Engineer: The target is a nuclear transport factor 2 family protein: MEAQQLVHKIATTEETKSYLMLVLDAFQNMDYHKLNDLLDEEAYYEDMKKTAFIYKQMQIFKELRKKEDTYLNLSTNICTGCLCNDPQPVFVFTGNNSGLKYAIIIEFTEGEITDIYRCSEQSDWLDGMMPF

The starting nanobody is: QVQLQESGGGLVQAGGSLRLTCALSERSLSIYQMGWFRQPPGKEREFVASLLWLSGTTHYTDSVKGRFTISRDNAENTLYLQMNSLKTEDTAVYYCAAKDLFAGFGGNEYVYWGQGTQVTVSS

Analyst: All structures and binding effects here are computed, not measured.

Engineer: Is binding diminished by mutating the binder's leucine 101 to tyrosine, phenylalanine 102 to lysine, phenylalanine 105 to leucine and glycine 106 to leucine?

Analyst: Yes, predicted binding falls sharply. Binder Leu101 and Phe102 originally cover a largely hydrophobic patch, including target Val7, Leu20 and Met21, which may disfavor polar replacements. The candidate cannot be placed reliably, so the starting design remains our template.

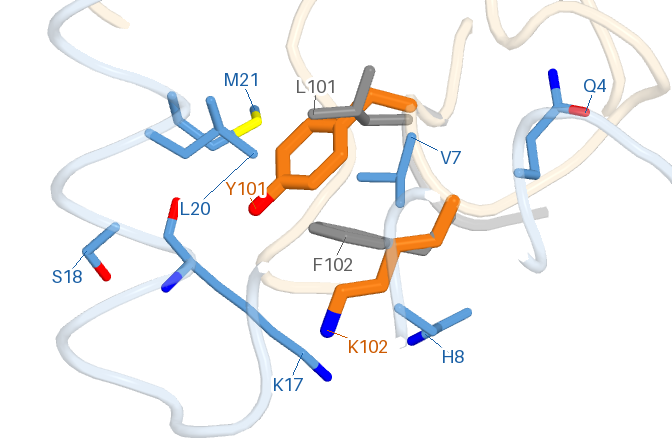
Leucine 101 to tyrosine and phenylalanine 102 to lysine overlaid on the template pose, with old side chains gray, new ones orange and target residues, including Met21, blue. In every panel, a dashed line is a polar contact in that particular model; some don't hold up in repeat predictions, and the text doesn't count them.

Engineer: Should leucine 52 to phenylalanine and phenylalanine 105 to serine go into affinity maturation?

Analyst: Yes, they boost predicted binding and enter the template. Phe52 keeps target Gln28 and adds Tyr71, plausibly through its larger ring, while Ser105 gives up packing against target Glu2. Neither mutation is isolated.

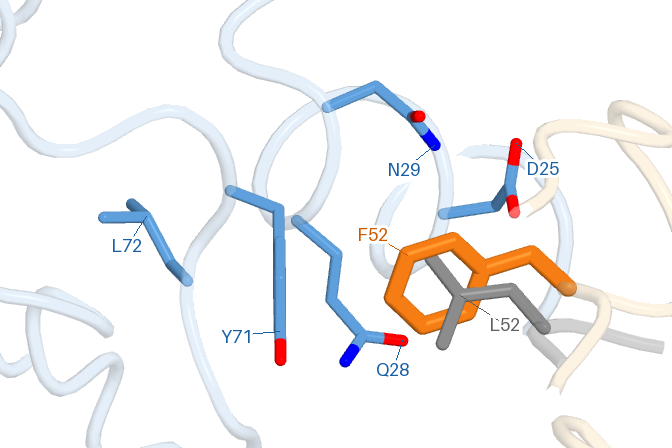
Leucine 52 to phenylalanine near target Gln28 and Tyr71.

Engineer: Rate serine 55 to asparagine, leucine 101 to isoleucine, glycine 107 to asparagine and asparagine 108 to serine.

Analyst: Most likely very harmful to predicted binding. Template Ser55 hydrogen-bonds to target Asp25 and Asn29, but without a dependable pose, those bonds' fate is unknown.

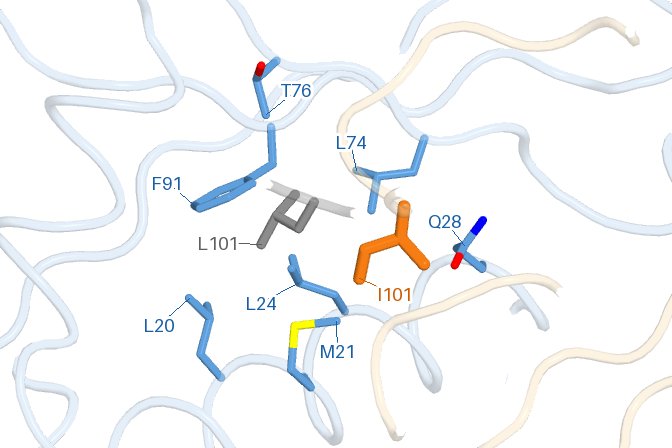
Leucine 101 to isoleucine, overlaid near target Met21 and Leu74.

Engineer: With leucine 101 to isoleucine and glycine 104 to alanine, is binding tighter than the template's?

Analyst: No, it is modelled as far looser, with no clear pose. Earlier branching at 101 might fit poorly against target Met21, or alanine might disturb Gly104's backbone hydrogen bond to target Gln4.

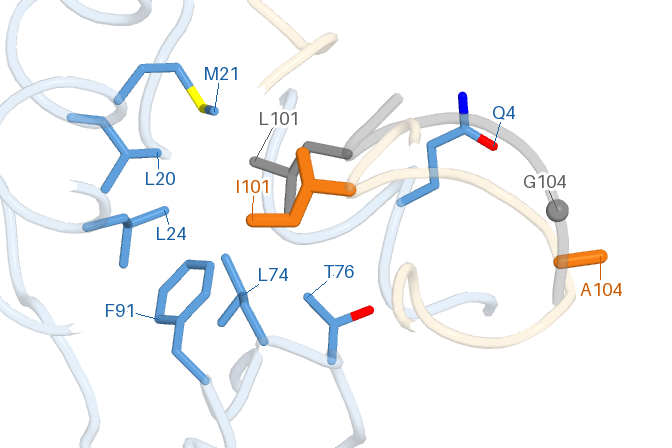
Leucine 101 to isoleucine and glycine 104 to alanine near target Met21 and Gln4.

Engineer: Do tyrosine 32 to leucine and glycine 106 to leucine make a stronger binder?

Analyst: No, a much weaker one is predicted, its placement uncertain. It removes a ring lying against target Met21, Gln28 and Leu74, and a glycine whose flexibility may permit backbone pairing with target Thr76.

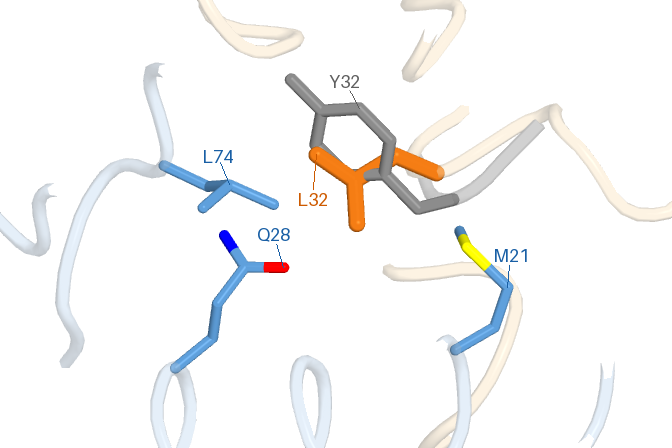
Tyrosine 32 to leucine, overlaid near target Met21, Gln28 and Leu74.

Engineer: Tell me whether leucine 101 to phenylalanine with phenylalanine 102 to glutamine affects binding.

Analyst: It seems to: computed binding weakens greatly, and no trustworthy pose emerges. A ring may crowd position 101, and glutamine may poorly replace Phe102's packing against target Val7, His8 and Lys17.

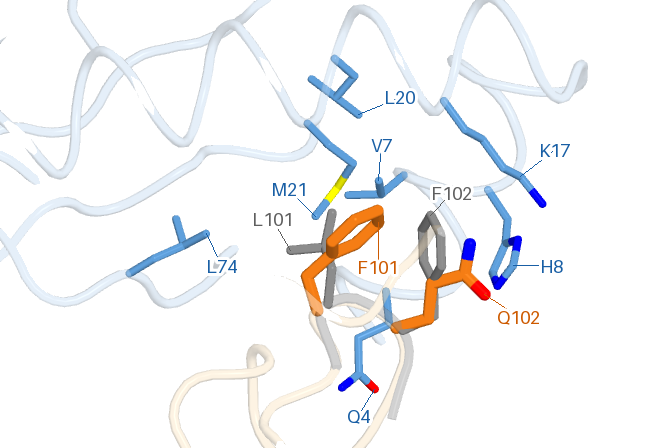
Leucine 101 to phenylalanine and phenylalanine 102 to glutamine, overlaid near target Met21 and His8.

Engineer: Is binding diminished by leucine 29 to aspartate and serine 30 to asparagine?

Analyst: Yes, predicted binding is diminished. Asn30 gains a hydrogen bond to target Lys17, but Asp29 puts negative charge beside target Glu14, where leucine packed. Repulsion plausibly outweighs the gain.

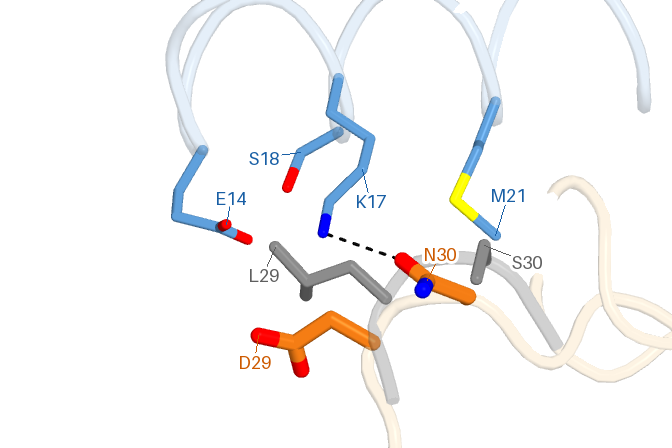
Leucine 29 to aspartate and serine 30 to asparagine near target Glu14 and Lys17.

Engineer: Should serine 55 to lysine and serine 105 to arginine go forward?

Analyst: No, they severely undermine modelled binding. Lysine may be too long to reproduce Ser55's bonds to target Asp25 and Asn29, though the new contacts are unresolved.

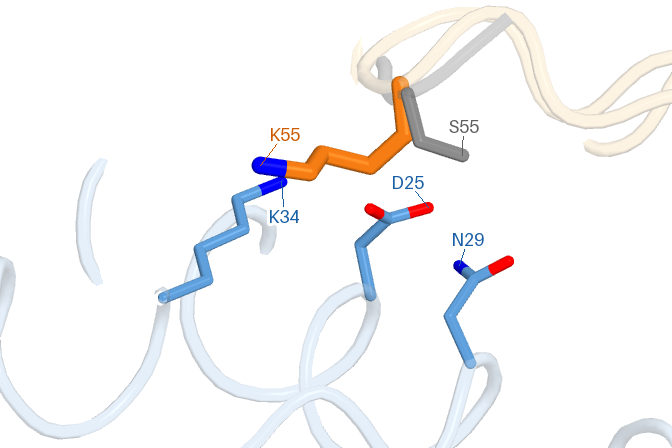
Serine 55 to lysine, overlaid near target Asp25 and Asn29.

Engineer: Rate tyrosine 32 to threonine, serine 55 to asparagine, threonine 57 to serine and glycine 104 to asparagine.

Analyst: Very harmful, the prediction suggests. Tyr32's ring goes, and residues hydrogen-bonding to target Asp25, Asn29 and Gln4 all change. With no reliable pose, the cause stays open.

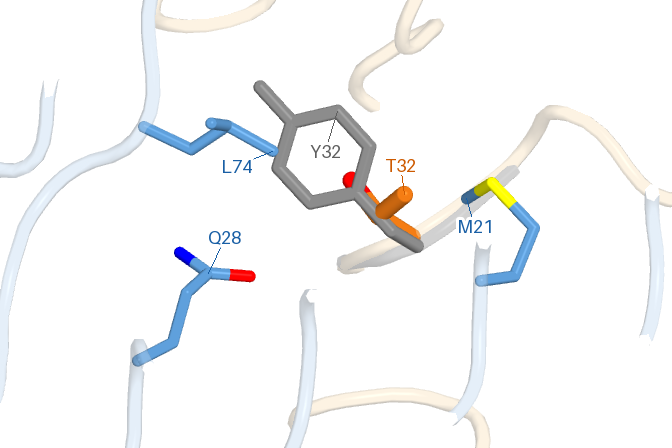
Tyrosine 32 to threonine, overlaid near target Met21, Gln28 and Leu74.

Engineer: Do leucine 29 to asparagine and asparagine 108 to threonine tighten binding?

Analyst: No, expected binding is far weaker. Template Leu29 rests against target Glu14, and Asn108 against target Leu74 and Ser75. The candidate's position is too uncertain to explain the loss.

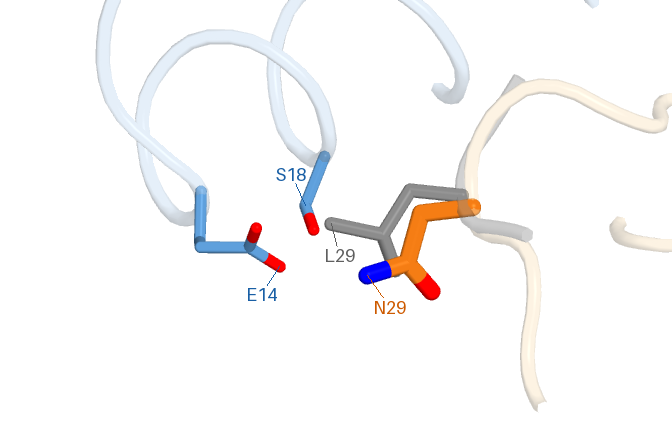
Leucine 29 to asparagine, overlaid near target Glu14 and Ser18.

Engineer: Is the candidate with leucine 29 to serine, serine 30 to asparagine, lysine 99 to phenylalanine and glutamate 109 to glutamine stronger?

Analyst: Yes, it is predicted stronger and becomes the template. Ser29 replaces packing with a hydrogen bond to target Glu14, avoiding aspartate's like charge. From previously marginal positions, Asn30 and Gln109 bond to target Lys17 and Thr76, and Phe99 meets hydrophobic target Leu74. The pose also shifts, giving binder Tyr32 new hydrogen bonds, so credit cannot be assigned.

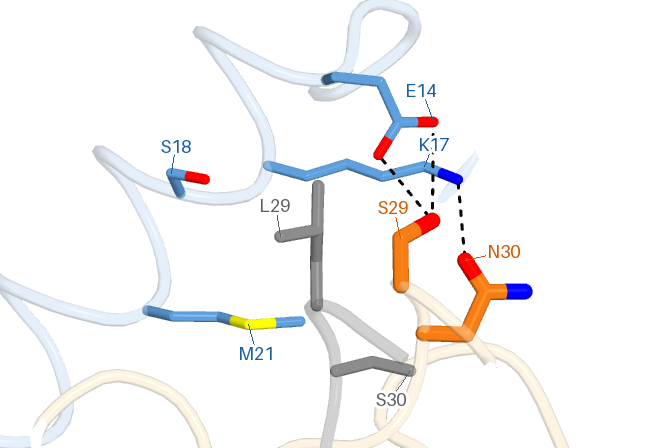
Leucine 29 to serine and serine 30 to asparagine near target Glu14 and Lys17.

Engineer: Tell me whether phenylalanine 52 to glycine with leucine 54 to threonine affects binding.

Analyst: It doesn't appear to in the prediction, so the template stays. Phe52's packing against target Met21, Leu22 and Asp25 disappears, while Thr54 retains target Ser18 and Leu22. New hydrogen bonds from binder Gln33 and Ser55 may compensate.

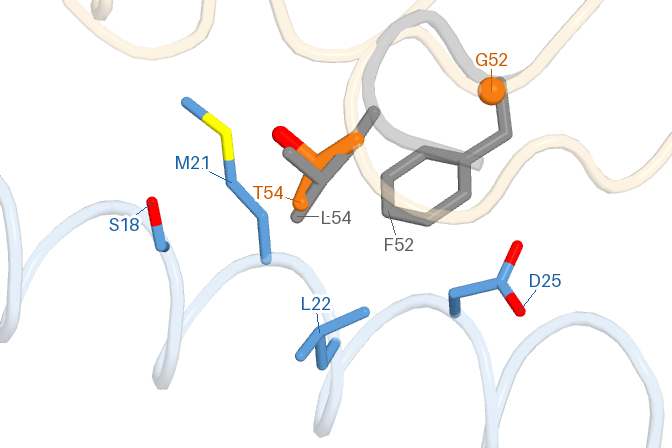
Phenylalanine 52 to glycine and leucine 54 to threonine near target Leu22 and Asp25.

Engineer: Is binding diminished by tyrosine 32 to glutamate, histidine 59 to valine, phenylalanine 99 to tyrosine and serine 105 to aspartate?

Analyst: Yes, predicted binding drops steeply, leaving no credible pose. Glutamate probably suits Tyr32's largely hydrophobic site poorly, and valine cannot reproduce His59's hydrogen bond to target Asn29.

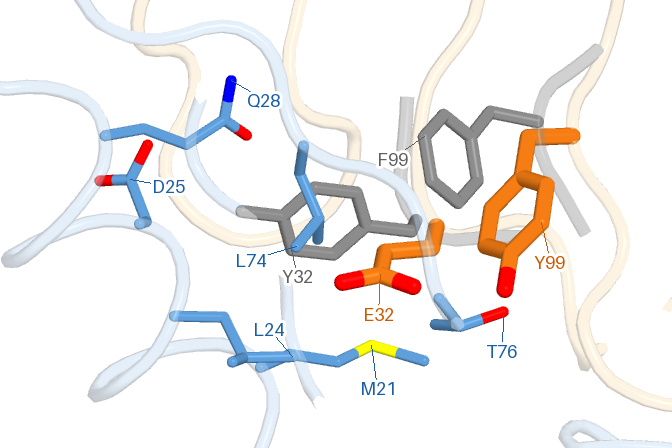
Tyrosine 32 to glutamate and phenylalanine 99 to tyrosine, overlaid near target Leu24 and Leu74.

Engineer: Should phenylalanine 52 to asparagine and serine 105 to lysine go into affinity maturation?

Analyst: Optional; computed binding seems unaffected, and the template stands. Asn52 trades hydrophobic packing for a hydrogen bond to target Asp25, perhaps an even exchange. Position 105 still only grazes the target.

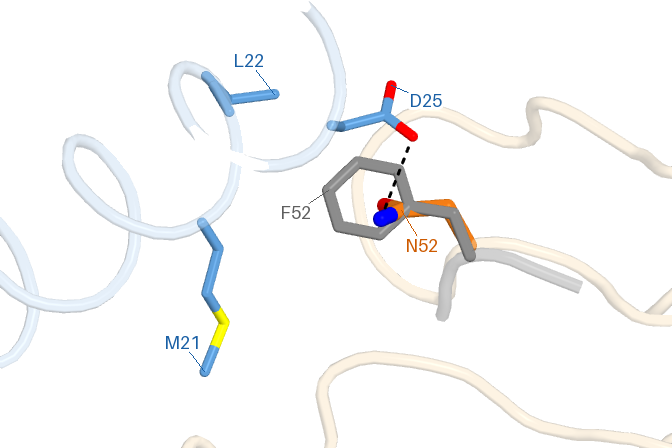
Phenylalanine 52 to asparagine near target Met21, Leu22 and Asp25.

Engineer: Rate phenylalanine 99 to tyrosine with phenylalanine 102 to leucine.

Analyst: Most likely very harmful to modelled binding. Tyr99 swaps packing against target Leu74 for a bond to its backbone. Leu102 keeps target Val7 and His8 but loses Ala11 and Lys17. Reduced packing at either site could be responsible.

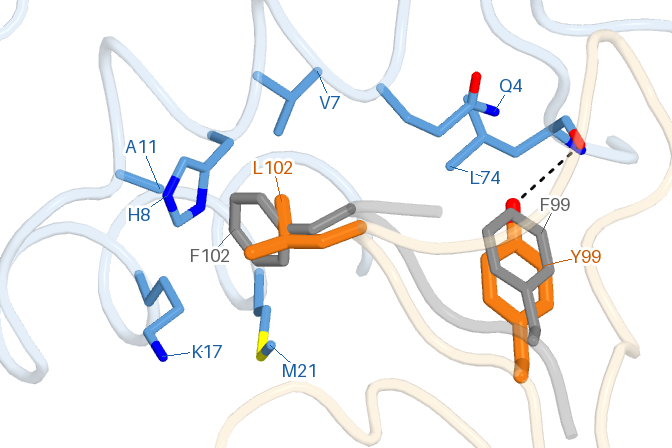
Phenylalanine 99 to tyrosine and phenylalanine 102 to leucine near target Leu74 and His8.

Engineer: Does the candidate with leucine 101 to valine and alanine 103 to leucine bind more tightly?

Analyst: No, far less tightly by prediction. Valine seems too short to fill leucine's place against target Leu20, Met21 and Leu24. Leu103, like alanine, merely brushes target Gln4.

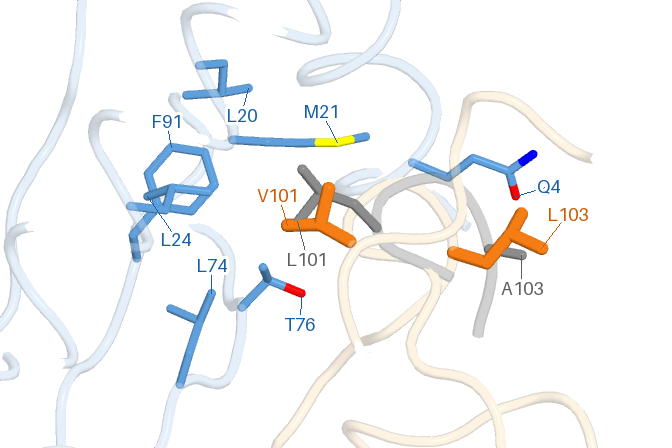
Leucine 101 to valine and alanine 103 to leucine near target Met21 and Gln4.

Engineer: Do glycine 106 to serine and glutamine 109 to glutamate make a stronger binder?

Analyst: Yes, predicted binding is stronger, and both join the template. Where glycine made little contact, Ser106 hydrogen-bonds to target Glu2 and the Thr76 backbone. The restored Glu109 keeps glutamine's bond to target Thr76, adds one to its backbone and lies against target Ser75. Together they may anchor this strand.

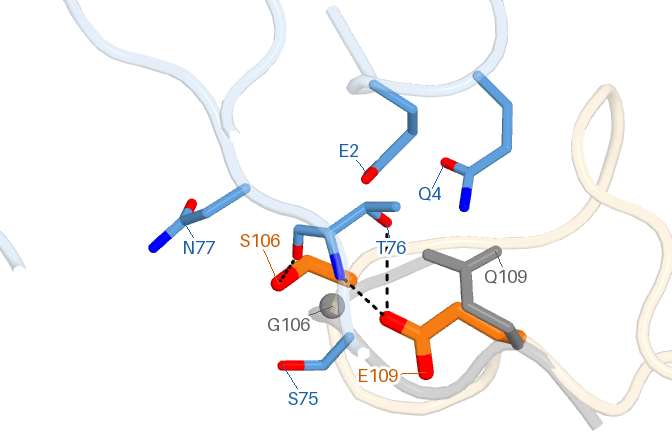
Glycine 106 to serine and glutamine 109 to glutamate near target Glu2 and Thr76.

Engineer: Tell me whether tyrosine 32 to phenylalanine, threonine 57 to isoleucine, alanine 103 to glycine and glycine 104 to valine affect binding.

Analyst: They seem to: predicted binding weakens greatly. Phe32 still packs but, lacking the hydroxyl, loses hydrogen bonds to target Gln28 and the Asp25 backbone. The other mutations make little contact but could alter loop shape.

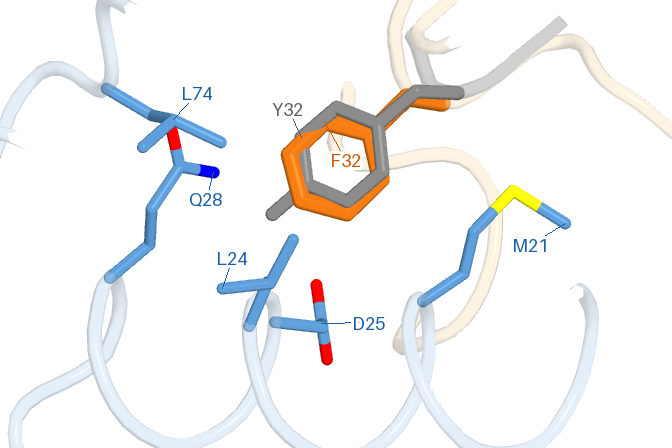
Tyrosine 32 to phenylalanine near target Asp25 and Gln28.

Engineer: Which design is best overall, and what does this target want?

Analyst: The template carrying Ser106 and Glu109, predicted to bind far better than the start: QVQLQESGGGLVQAGGSLRLTCALSERSSNIYQMGWFRQPPGKEREFVASLFWLSGTTHYTDSVKGRFTISRDNAENTLYLQMNSLKTEDTAVYYCAAFDLFAGSSGNEYVYWGQGTQVTVSS

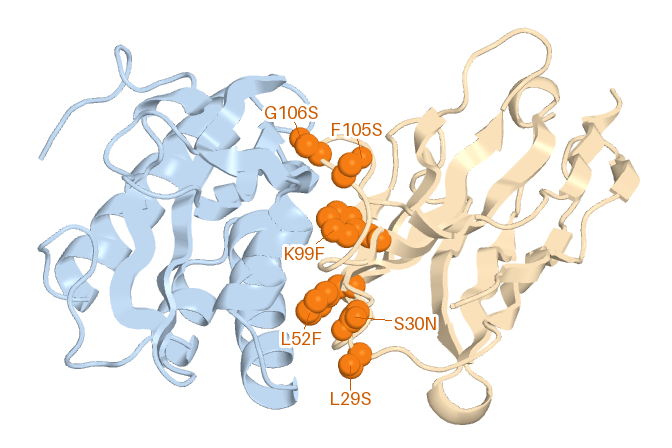
The final complex, with the target pale blue, the binder pale orange and side chains differing from the start as orange spheres.

The predictions favor a hydrophobic center: binder Leu101 against target Leu20, Met21 and Leu24, Phe102 against target Val7, His8, Ala11 and Lys17, and Phe99 against target Leu74, with binder Tyr32 supplying both ring and hydroxyl. Around it they favor hydrogen bonders: Ser29 and Asn30 facing target Glu14 and Lys17, and Ser106 and Glu109 facing target Thr76. Binder positions 52, 54 and 105 tolerate some variety.

Because mutations come in groups, individual preferences are inferences, but the predictions argue against replacing binder Tyr32, Leu101 or Phe102, enlarging its Ser55 or Gly104, or placing negative charge beside target Glu14.